A tyrosine stands on one of the target's strands, with its ring and hydroxyl both within reach of a binder and a bed of hydrophobic side chains around it. The target is a PqqD family protein from Planctomycetota, possibly a single domain of it, and the design is an 85-residue minibinder. Every structure and outcome described here comes from computation, and none from measurement.

Target sequence: MSNKQCAFVKRGKNTCRNPAIEGFDFCKSHIDQIDSVLRYKVPDHVRLESSSNELGFIFDANLGHVYYLNTPGTYIFSLMKENKPLPEIVRMVSKRYRVDSTKVLSDFRDFYNNLVDLGLIAKHEAS

Starting binder: MKLSKKEEEIIIAFAYALLLKREGELSEKDEKILLKKMMKVDKKIEKETGLKNFLARIPFFDLMKKIRENAPRLKKLVKELIKKG

Predicted starting complex, target first:
Amino acid sequence: MSNKQCAFVKRGKNTCRNPAIEGFDFCKSHIDQIDSVLRYKVPDHVRLESSSNELGFIFDANLGHVYYLNTPGTYIFSLMKENKPLPEIVRMVSKRYRVDSTKVLSDFRDFYNNLVDLGLIAKHEAS
Amino acid sequence: MKLSKKEEEIIIAFAYALLLKREGELSEKDEKILLKKMMKVDKKIEKETGLKNFLARIPFFDLMKKIRENAPRLKKLVKELIKKG
């Protein structure tokens, strides 16, 4: 749990007093607002190749790099290529692996940041 | 995380095999054999890394560089892994 207050806004006013989840601007109750914070796009030059949707590799055609994905990473990245909203991805992963959604958010944040740092996704609204 | 040289060879061979599949050069039967070998390596990776370590802790390869330098060896290695079952 972070010391930050949840940034939920209604009518331009912050009305939530719950603590924000670590690394996000929103509490558990307003987590569906995180889509506006962690927006992404998978560039066209980034391809996912997988076997039976179980194991896969990301190919970066611009840099000629290949990244191994384990089973959960392959699943998550396939959902990202379908442009699924972050709250939906978190829910689907939480259900599939029977892991609390708060923990999934924390692990996904690390995955997301690594993808951005490697240039495998774009972080913003435009594109 | 530390993989044996044999485990790294299996990962490299599997990545190359997926490129062969894309070119229509890998049968579904042979893909299943390679997938079974790769799943053993993946179990070790998953056990050691868990859910939170999807990608960035295991970016093993500049595979395209390895393919340019070693393509005949990689093709032979894929065939050998299929033969050994």
């Amino acid at each position: 749990m972070s010391n930050k207050q949840c940034a939920f806004v209604k009518r331009g006013k912050n009305t939530c007093r719950n603590p924000a989840i670590e690394g996000f601007d929103f509490c558990k109750s307003h987590i569906d607002q995180i889509d506006s914070v962690l927006r992404y796009k998978v560039p066209d030059h980034v391809r996912l190749e997988s076997s039976s949707n179980e194991l896969g590799f990301i190919f970066d055609a611009n840099l000629g790099h290949v990244y191994y994905l384990n089973t959960p990473g392959t699943y998550i990245f396939s959902l990202m290529k379908e442009n699924k909203p972050l709250p939906e991805i978190v829910r689907m992963v939480s259900k599939r692996y029977r892991v609390d959604s708060t923990k999934v958010l924390s692990d996904f944040r690390d995955f997301y940041n690594n993808l951005v740092d490697l240039g495998l996704i774009a972080k913003h609204e435009a594109s | 995380m530390k993989l044996s040289k044999k485990e790294e060879e299996i990962i490299i061979a599997f990545a190359y095999a997926l490129l062969l599949k894309r070119e229509g050069e890998l049968s579904e039967k042979d893909e299943k054999i390679l997938l079974k070998k790769m799943m053993k390596v993946d179990k070790k990776i998953e056990k050691e890394t868990g859910l939170k370590n999807f990608l960035a802790r295991i970016p093993f390869f500049d595979l395209m560089k390895k393919i340019r330098e070693n393509a005949p060896r990689l093709k032979k290695l894929v065939k050998e892994l299929i033969k050994k079952g």

At the outset, the binder's first helix lies over the target's Phe57 and Phe59, its second helix covers the target's Leu55 and Tyr68, and the following loops and strand run from the target's Asn70 to Val66. Each round edits the parent sequence, meaning the best design so far, and is judged against it.

Round one puts tryptophan in place of the binder's loop residue Phe54, and is predicted to be neutral. The larger ring keeps the target's Ile76 and Phe111 but trades Pro72 and Gly73 for Asn70 and Asp107, apparently an even exchange.

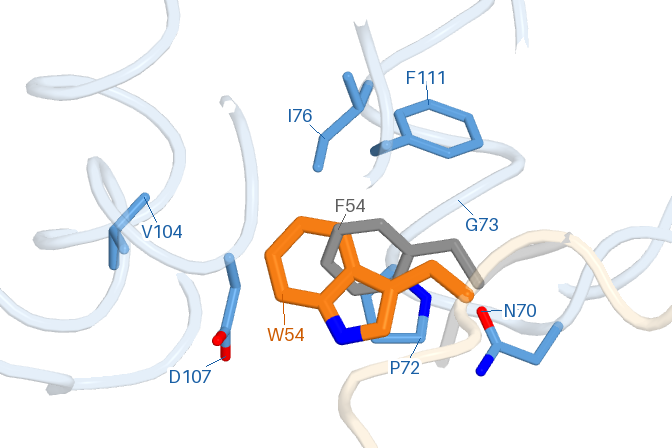
Tryptophan in place of Phe54 near target Pro72, Ile76 and Phe111, with the old side chain gray, the new one orange and the target's residues blue. These views use one predicted model apiece and draw its polar contacts as dashes; the text goes by what most predictions agree on, which may be fewer bonds.

Round two combines leucine in place of Ile11, isoleucine in place of Ala15 and tryptophan in place of Leu63, and the score is level. The two helix residues add the target's Tyr68 and Phe59, respectively, while the loop tryptophan hydrogen-bonds to the target backbone at Gly64 and His65. More contact does not guarantee a better design. The parent stays.

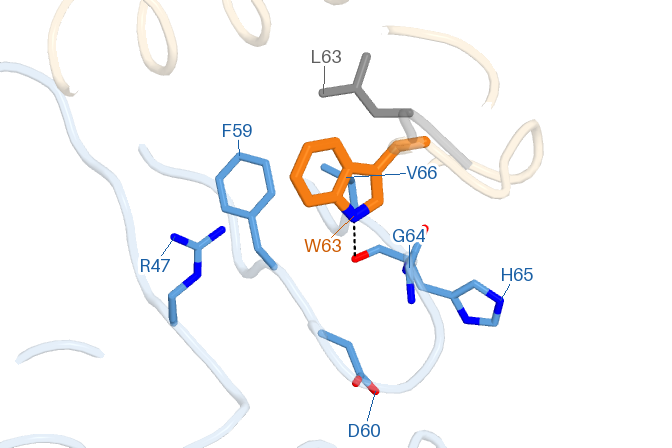
Tryptophan in place of Leu63 near target Phe59, Gly64, His65 and Val66.

Glycine in place of Ala15, arginine in place of Lys21 and leucine in place of Phe54 are together predicted to be tolerated in round three. Glycine only grazes the target's Phe57, arginine finds no lasting partner, and leucine retains just the target's Pro72 and Phe111. These losses carry no evident net cost, and the parent is unchanged.

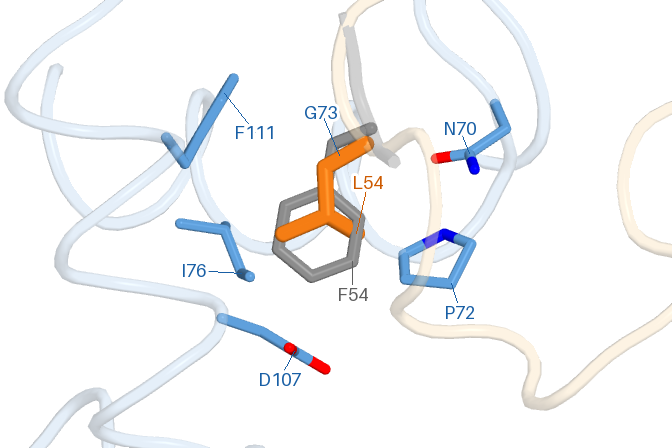
Leucine in place of Phe54 near target Pro72 and Phe111.

In round four, glutamate in place of Asn53 is predicted to be neutral. This loop position hydrogen-bonds to the target's Asn70 through its backbone, which either residue can supply.

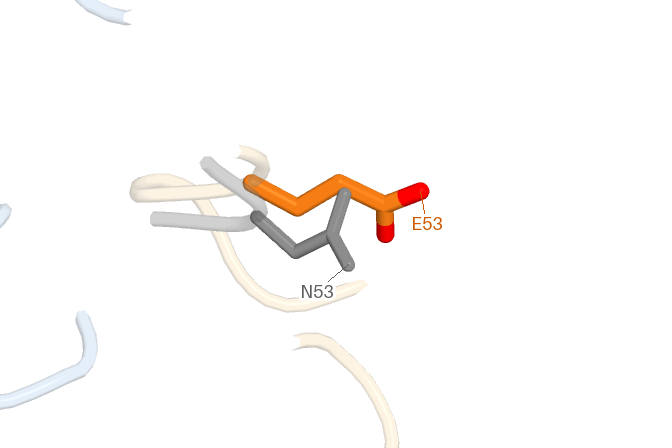
Glutamate in place of Asn53, with no target residue close enough to draw.

Round five edits the first helix, with arginine in place of Ile11, valine in place of Ala15 and phenylalanine in place of Leu19, and predicted binding is about the same. Arginine moves from the target's Phe57 to Tyr68, valine stays on Phe57, and phenylalanine leaves Phe59 for Phe57. The aromatic patch remains covered in a different arrangement, and the parent stands.

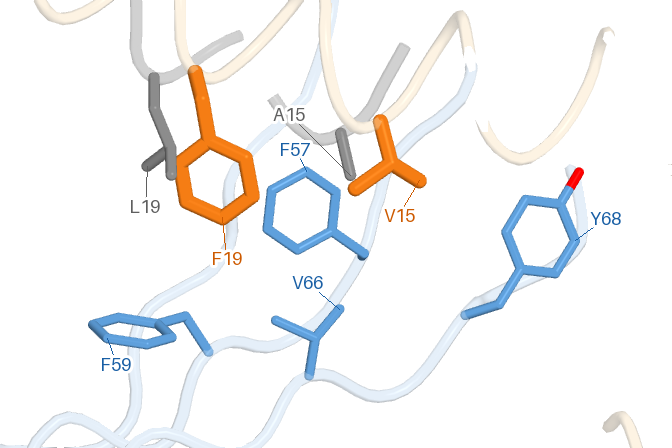
Valine in place of Ala15 and phenylalanine in place of Leu19 near target Phe57 and Phe59.

Aspartate in place of Gly50, in round six, is predicted to be tolerated. Neither residue makes steady contact with the target from this loop, so the new charge probably has little to act on.

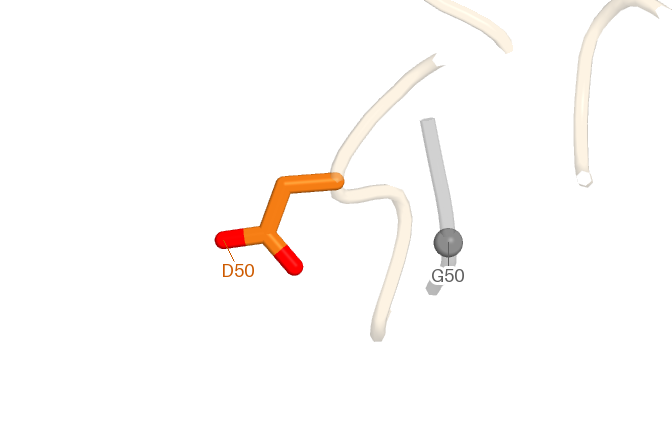
Aspartate in place of Gly50, with the old binder overlaid on the new pose and no target residue close enough to draw.

For round seven, proline in place of Ile11 leaves the score essentially unchanged. Proline, usually awkward within a helix, almost loses the target's Phe57. The pose shifts, and the binder's Phe54 gives up its backbone bond with the target's Asn70. The contacts do not explain why this goes unpenalized.

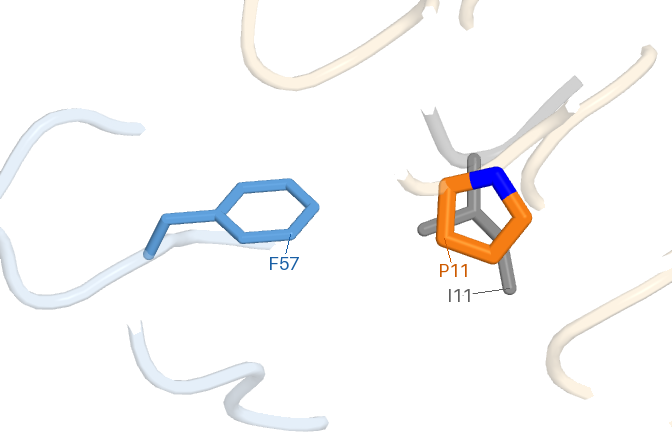
Proline in place of Ile11 near target Phe57.

Round eight, glutamine in place of Arg22, is predicted to be neutral. This first-helix arginine forms a salt bridge with the target's Glu49 but sits near the like-charged Arg47. Glutamine hydrogen-bonds to Glu49, so losing an attraction may be offset by losing a repulsion.

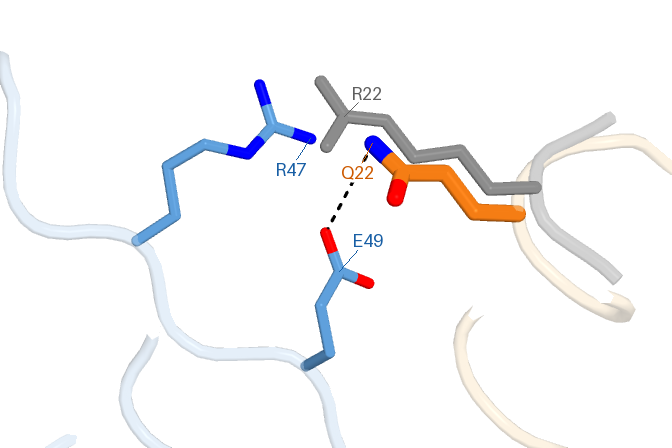
Glutamine in place of Arg22 near target Arg47 and Glu49.

Arginine in place of Ile11, alone in round nine, is neither superior nor inferior by the score. Isoleucine rests on the target's Phe57, but the variant's pose is too uncertain to say what arginine does. The starting design is still the parent.

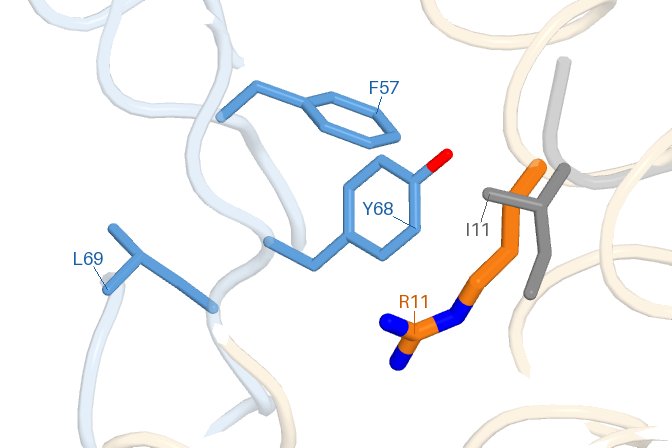
Arginine in place of Ile11 near target Phe57, Tyr68 and Leu69.

Round ten places tyrosine in place of Phe60 and is predicted to strengthen binding. Phenylalanine has no steady partner from this strand position, whereas tyrosine lies against the target's His65 and Tyr67 and hydrogen-bonds to His65. The hydroxyl plausibly helps seat the ring at a partly polar surface. The binder's Ile58 also gains the target's Tyr67 and Phe111, while the binder's Phe54 lets go of Phe111. This becomes the parent sequence.

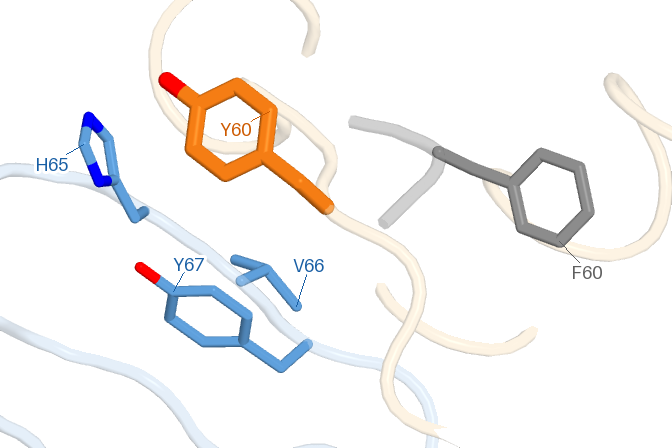
Tyrosine in place of Phe60 near target His65, Val66 and Tyr67, with the old binder overlaid on the new pose.

In round eleven, glutamine in place of the binder's Leu55 is predicted to be strongly beneficial. Like leucine, it touches the target's Asp107 and bonds to Asn70 through its backbone, but its amide adds a hydrogen bond to Asp107. The binder's Arg57 gains backbone bonds with Asn70, although Tyr60 loses the target's His65. Better anchoring of the loop may explain the gain, and the edit is carried forward.

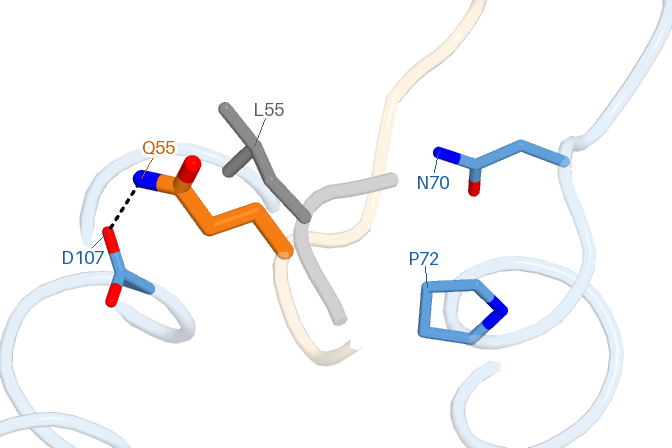
Glutamine in place of the binder's Leu55 near target Asn70, Pro72 and Asp107.

Round twelve brings proline in place of Met38, valine in place of Arg57 and glutamate in place of Met64, a set predicted to be severely damaging. Proline, in the second helix, all but abandons the target's Leu55 and Tyr68. Valine touches Tyr68 but loses the loop's backbone bonds with the target's Asn70, and glutamate, in the third helix, leaves the target's Gly64 and His65. The pose shifts, and no one edit can be blamed. All are discarded.

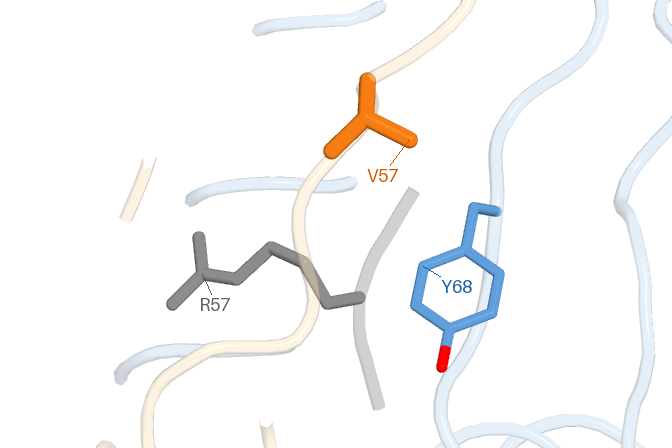
Valine in place of Arg57 near target Tyr68, with the old binder overlaid on the new pose.

Valine in place of Pro59 is predicted to be neutral in round thirteen. Unlike proline, valine has a backbone NH to donate, and this strand position now pairs with the backbone of the target's Tyr68. Losses elsewhere, including the bond from the binder's Asp42 to the target's Thr71, may cancel the benefit. The parent keeps proline.

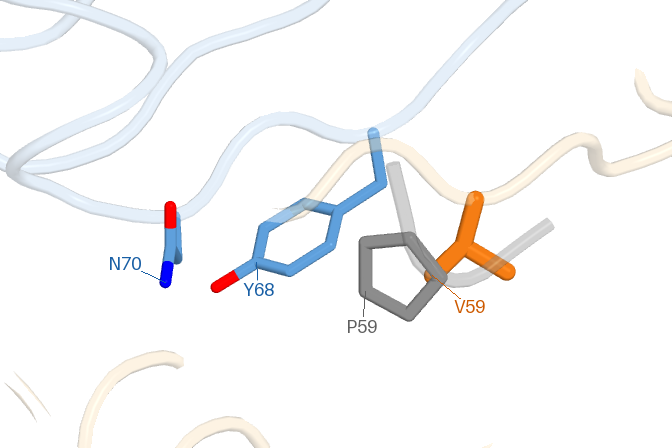
Valine in place of Pro59 near target Tyr68 and Asn70.

Round fourteen joins serine in place of Glu31, leucine in place of Gln55 and valine in place of Pro59, and is superior by the score. Serine preserves the second helix's hydrogen bond to the target's Ser51, and the binder's Glu28 gains bonds to the target's Ser52. The restored leucine rests on the target's Pro72 and bonds to Asn70 and Asp107 through its backbone, so glutamine's amide appears dispensable here. Valine both pairs with and leans on the target's Tyr68. The credit cannot be divided, and all three enter the parent sequence.

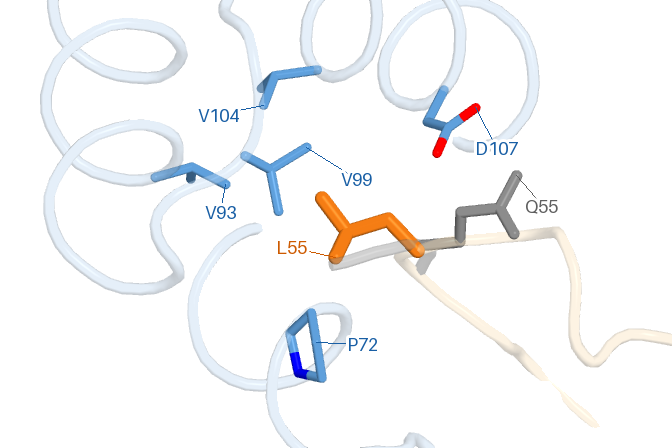
Leucine in place of Gln55 near target Pro72, Val104 and Asp107.

In round fifteen, alanine in place of Leu19 is predicted to weaken binding greatly. Leucine reaches from the first helix to the target's Phe59, and alanine falls short. Since phenylalanine was tolerated here among other edits, hydrophobic bulk is the likely requirement. Leucine stays.

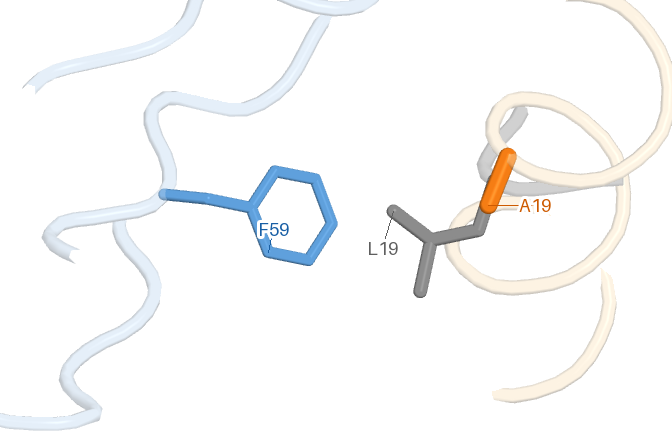
Alanine in place of Leu19 near target Phe59.

Round sixteen, with glutamine in place of Phe54, asparagine in place of the binder's Leu55 and valine in place of Ile58, is predicted to be deleterious. Position 54 has little target contact before or after. Asparagine hydrogen-bonds to the target's Asp107 but loses Pro72, while valine keeps isoleucine's partners, the target's Tyr67, Leu69, Phe111 and Leu118, and adds Leu115. Reduced hydrophobic bulk may matter, but the cause is not isolated, and the set is dropped.

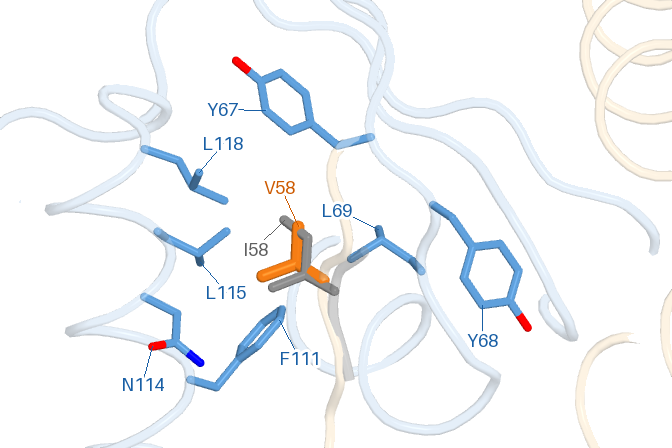
Valine in place of Ile58 near target Tyr67, Leu69, Phe111, Leu115 and Leu118.

Aspartate in place of Phe61, in round seventeen, is far inferior by the score. This loop phenylalanine packs against the target's Tyr68 and pairs with the backbone of Val66. Aspartate loses both and merely brushes His65, suggesting that a small charged group suits this surface poorly. The parent keeps its ring.

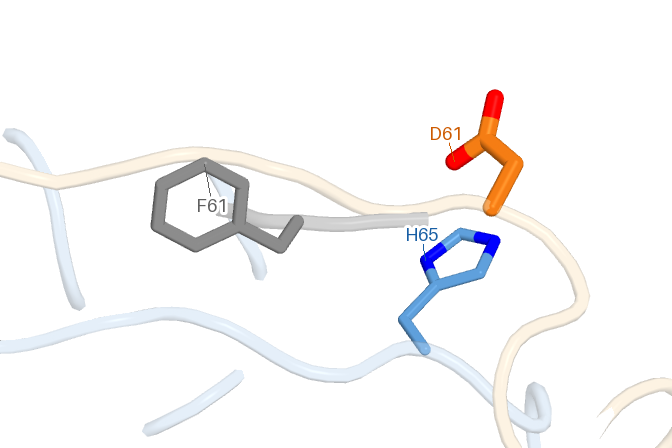
Aspartate in place of Phe61 near target His65, with the old binder overlaid on the new pose.

Round eighteen tries asparagine in place of Lys21, which is predicted to be highly damaging. Lysine reaches from the first helix to the backbone of the target's Ser50, and the shorter asparagine does not. The bonds from the binder's Glu28 and Ser31 to the target's Ser52 and Ser51 vanish too. Lysine may support a network that the early parent, which tolerated arginine among other edits, had not yet formed. The edit is rejected.

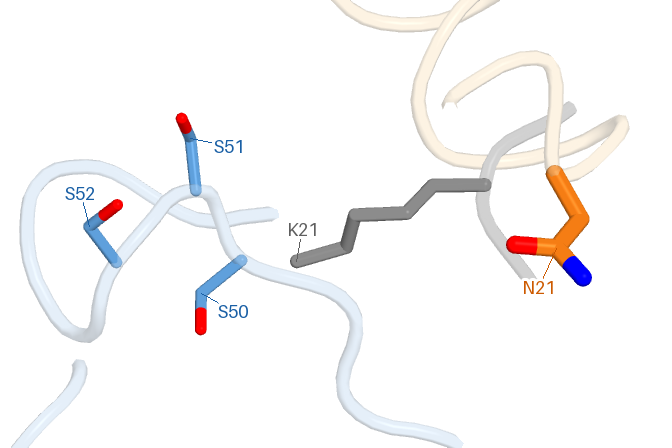
Asparagine in place of Lys21 near target Ser50, Ser51 and Ser52.

The best design overall comes from round fourteen. It carries serine in place of Glu31, valine in place of Pro59 and tyrosine in place of Phe60, and is far superior to the start by the score, with a confidently predicted interface.

Final binder: MKLSKKEEEIIIAFAYALLLKREGELSEKDSKILLKKMMKVDKKIEKETGLKNFLARIVYFDLMKKIRENAPRLKKLVKELIKKG

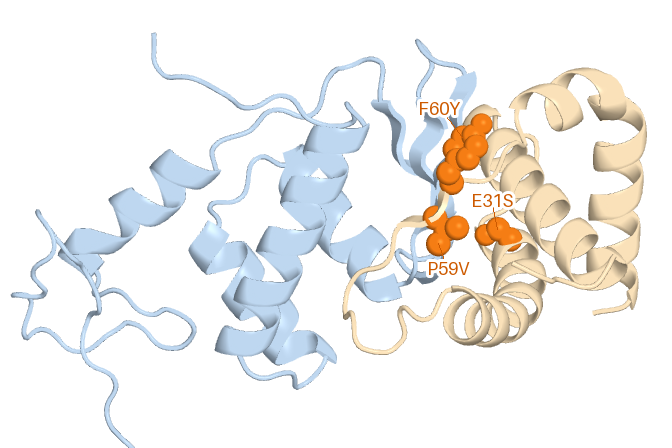
The final complex, with the target pale blue, the binder pale orange and side chains that differ from the start as orange spheres.

For this target, the predictions favor a binder segment whose backbone bonds with the target's Val66, Tyr68 and Asn70. Along it, they favor tyrosine at binder position 60 beside the target's His65 and Tyr67, and phenylalanine at 61 against Tyr68. The best model also has isoleucine at 58 against the target's Phe111 and Leu118, and accepts leucine at 55 beside Asp107, where glutamine helped an earlier parent.

On the binder's helices, the predictions favor a large hydrophobic residue at 19 over the target's Phe59, and lysine at 21, with Glu28 and Ser31, facing the target's three consecutive serines. Binder positions 11, 15, 22, 50, 53 and 54 appear permissive, at least in the starting design. They disfavor alanine at 19, asparagine at 21, aspartate at 61, and combined edits that strip both hydrophobic packing and the backbone bonds to the target's Asn70.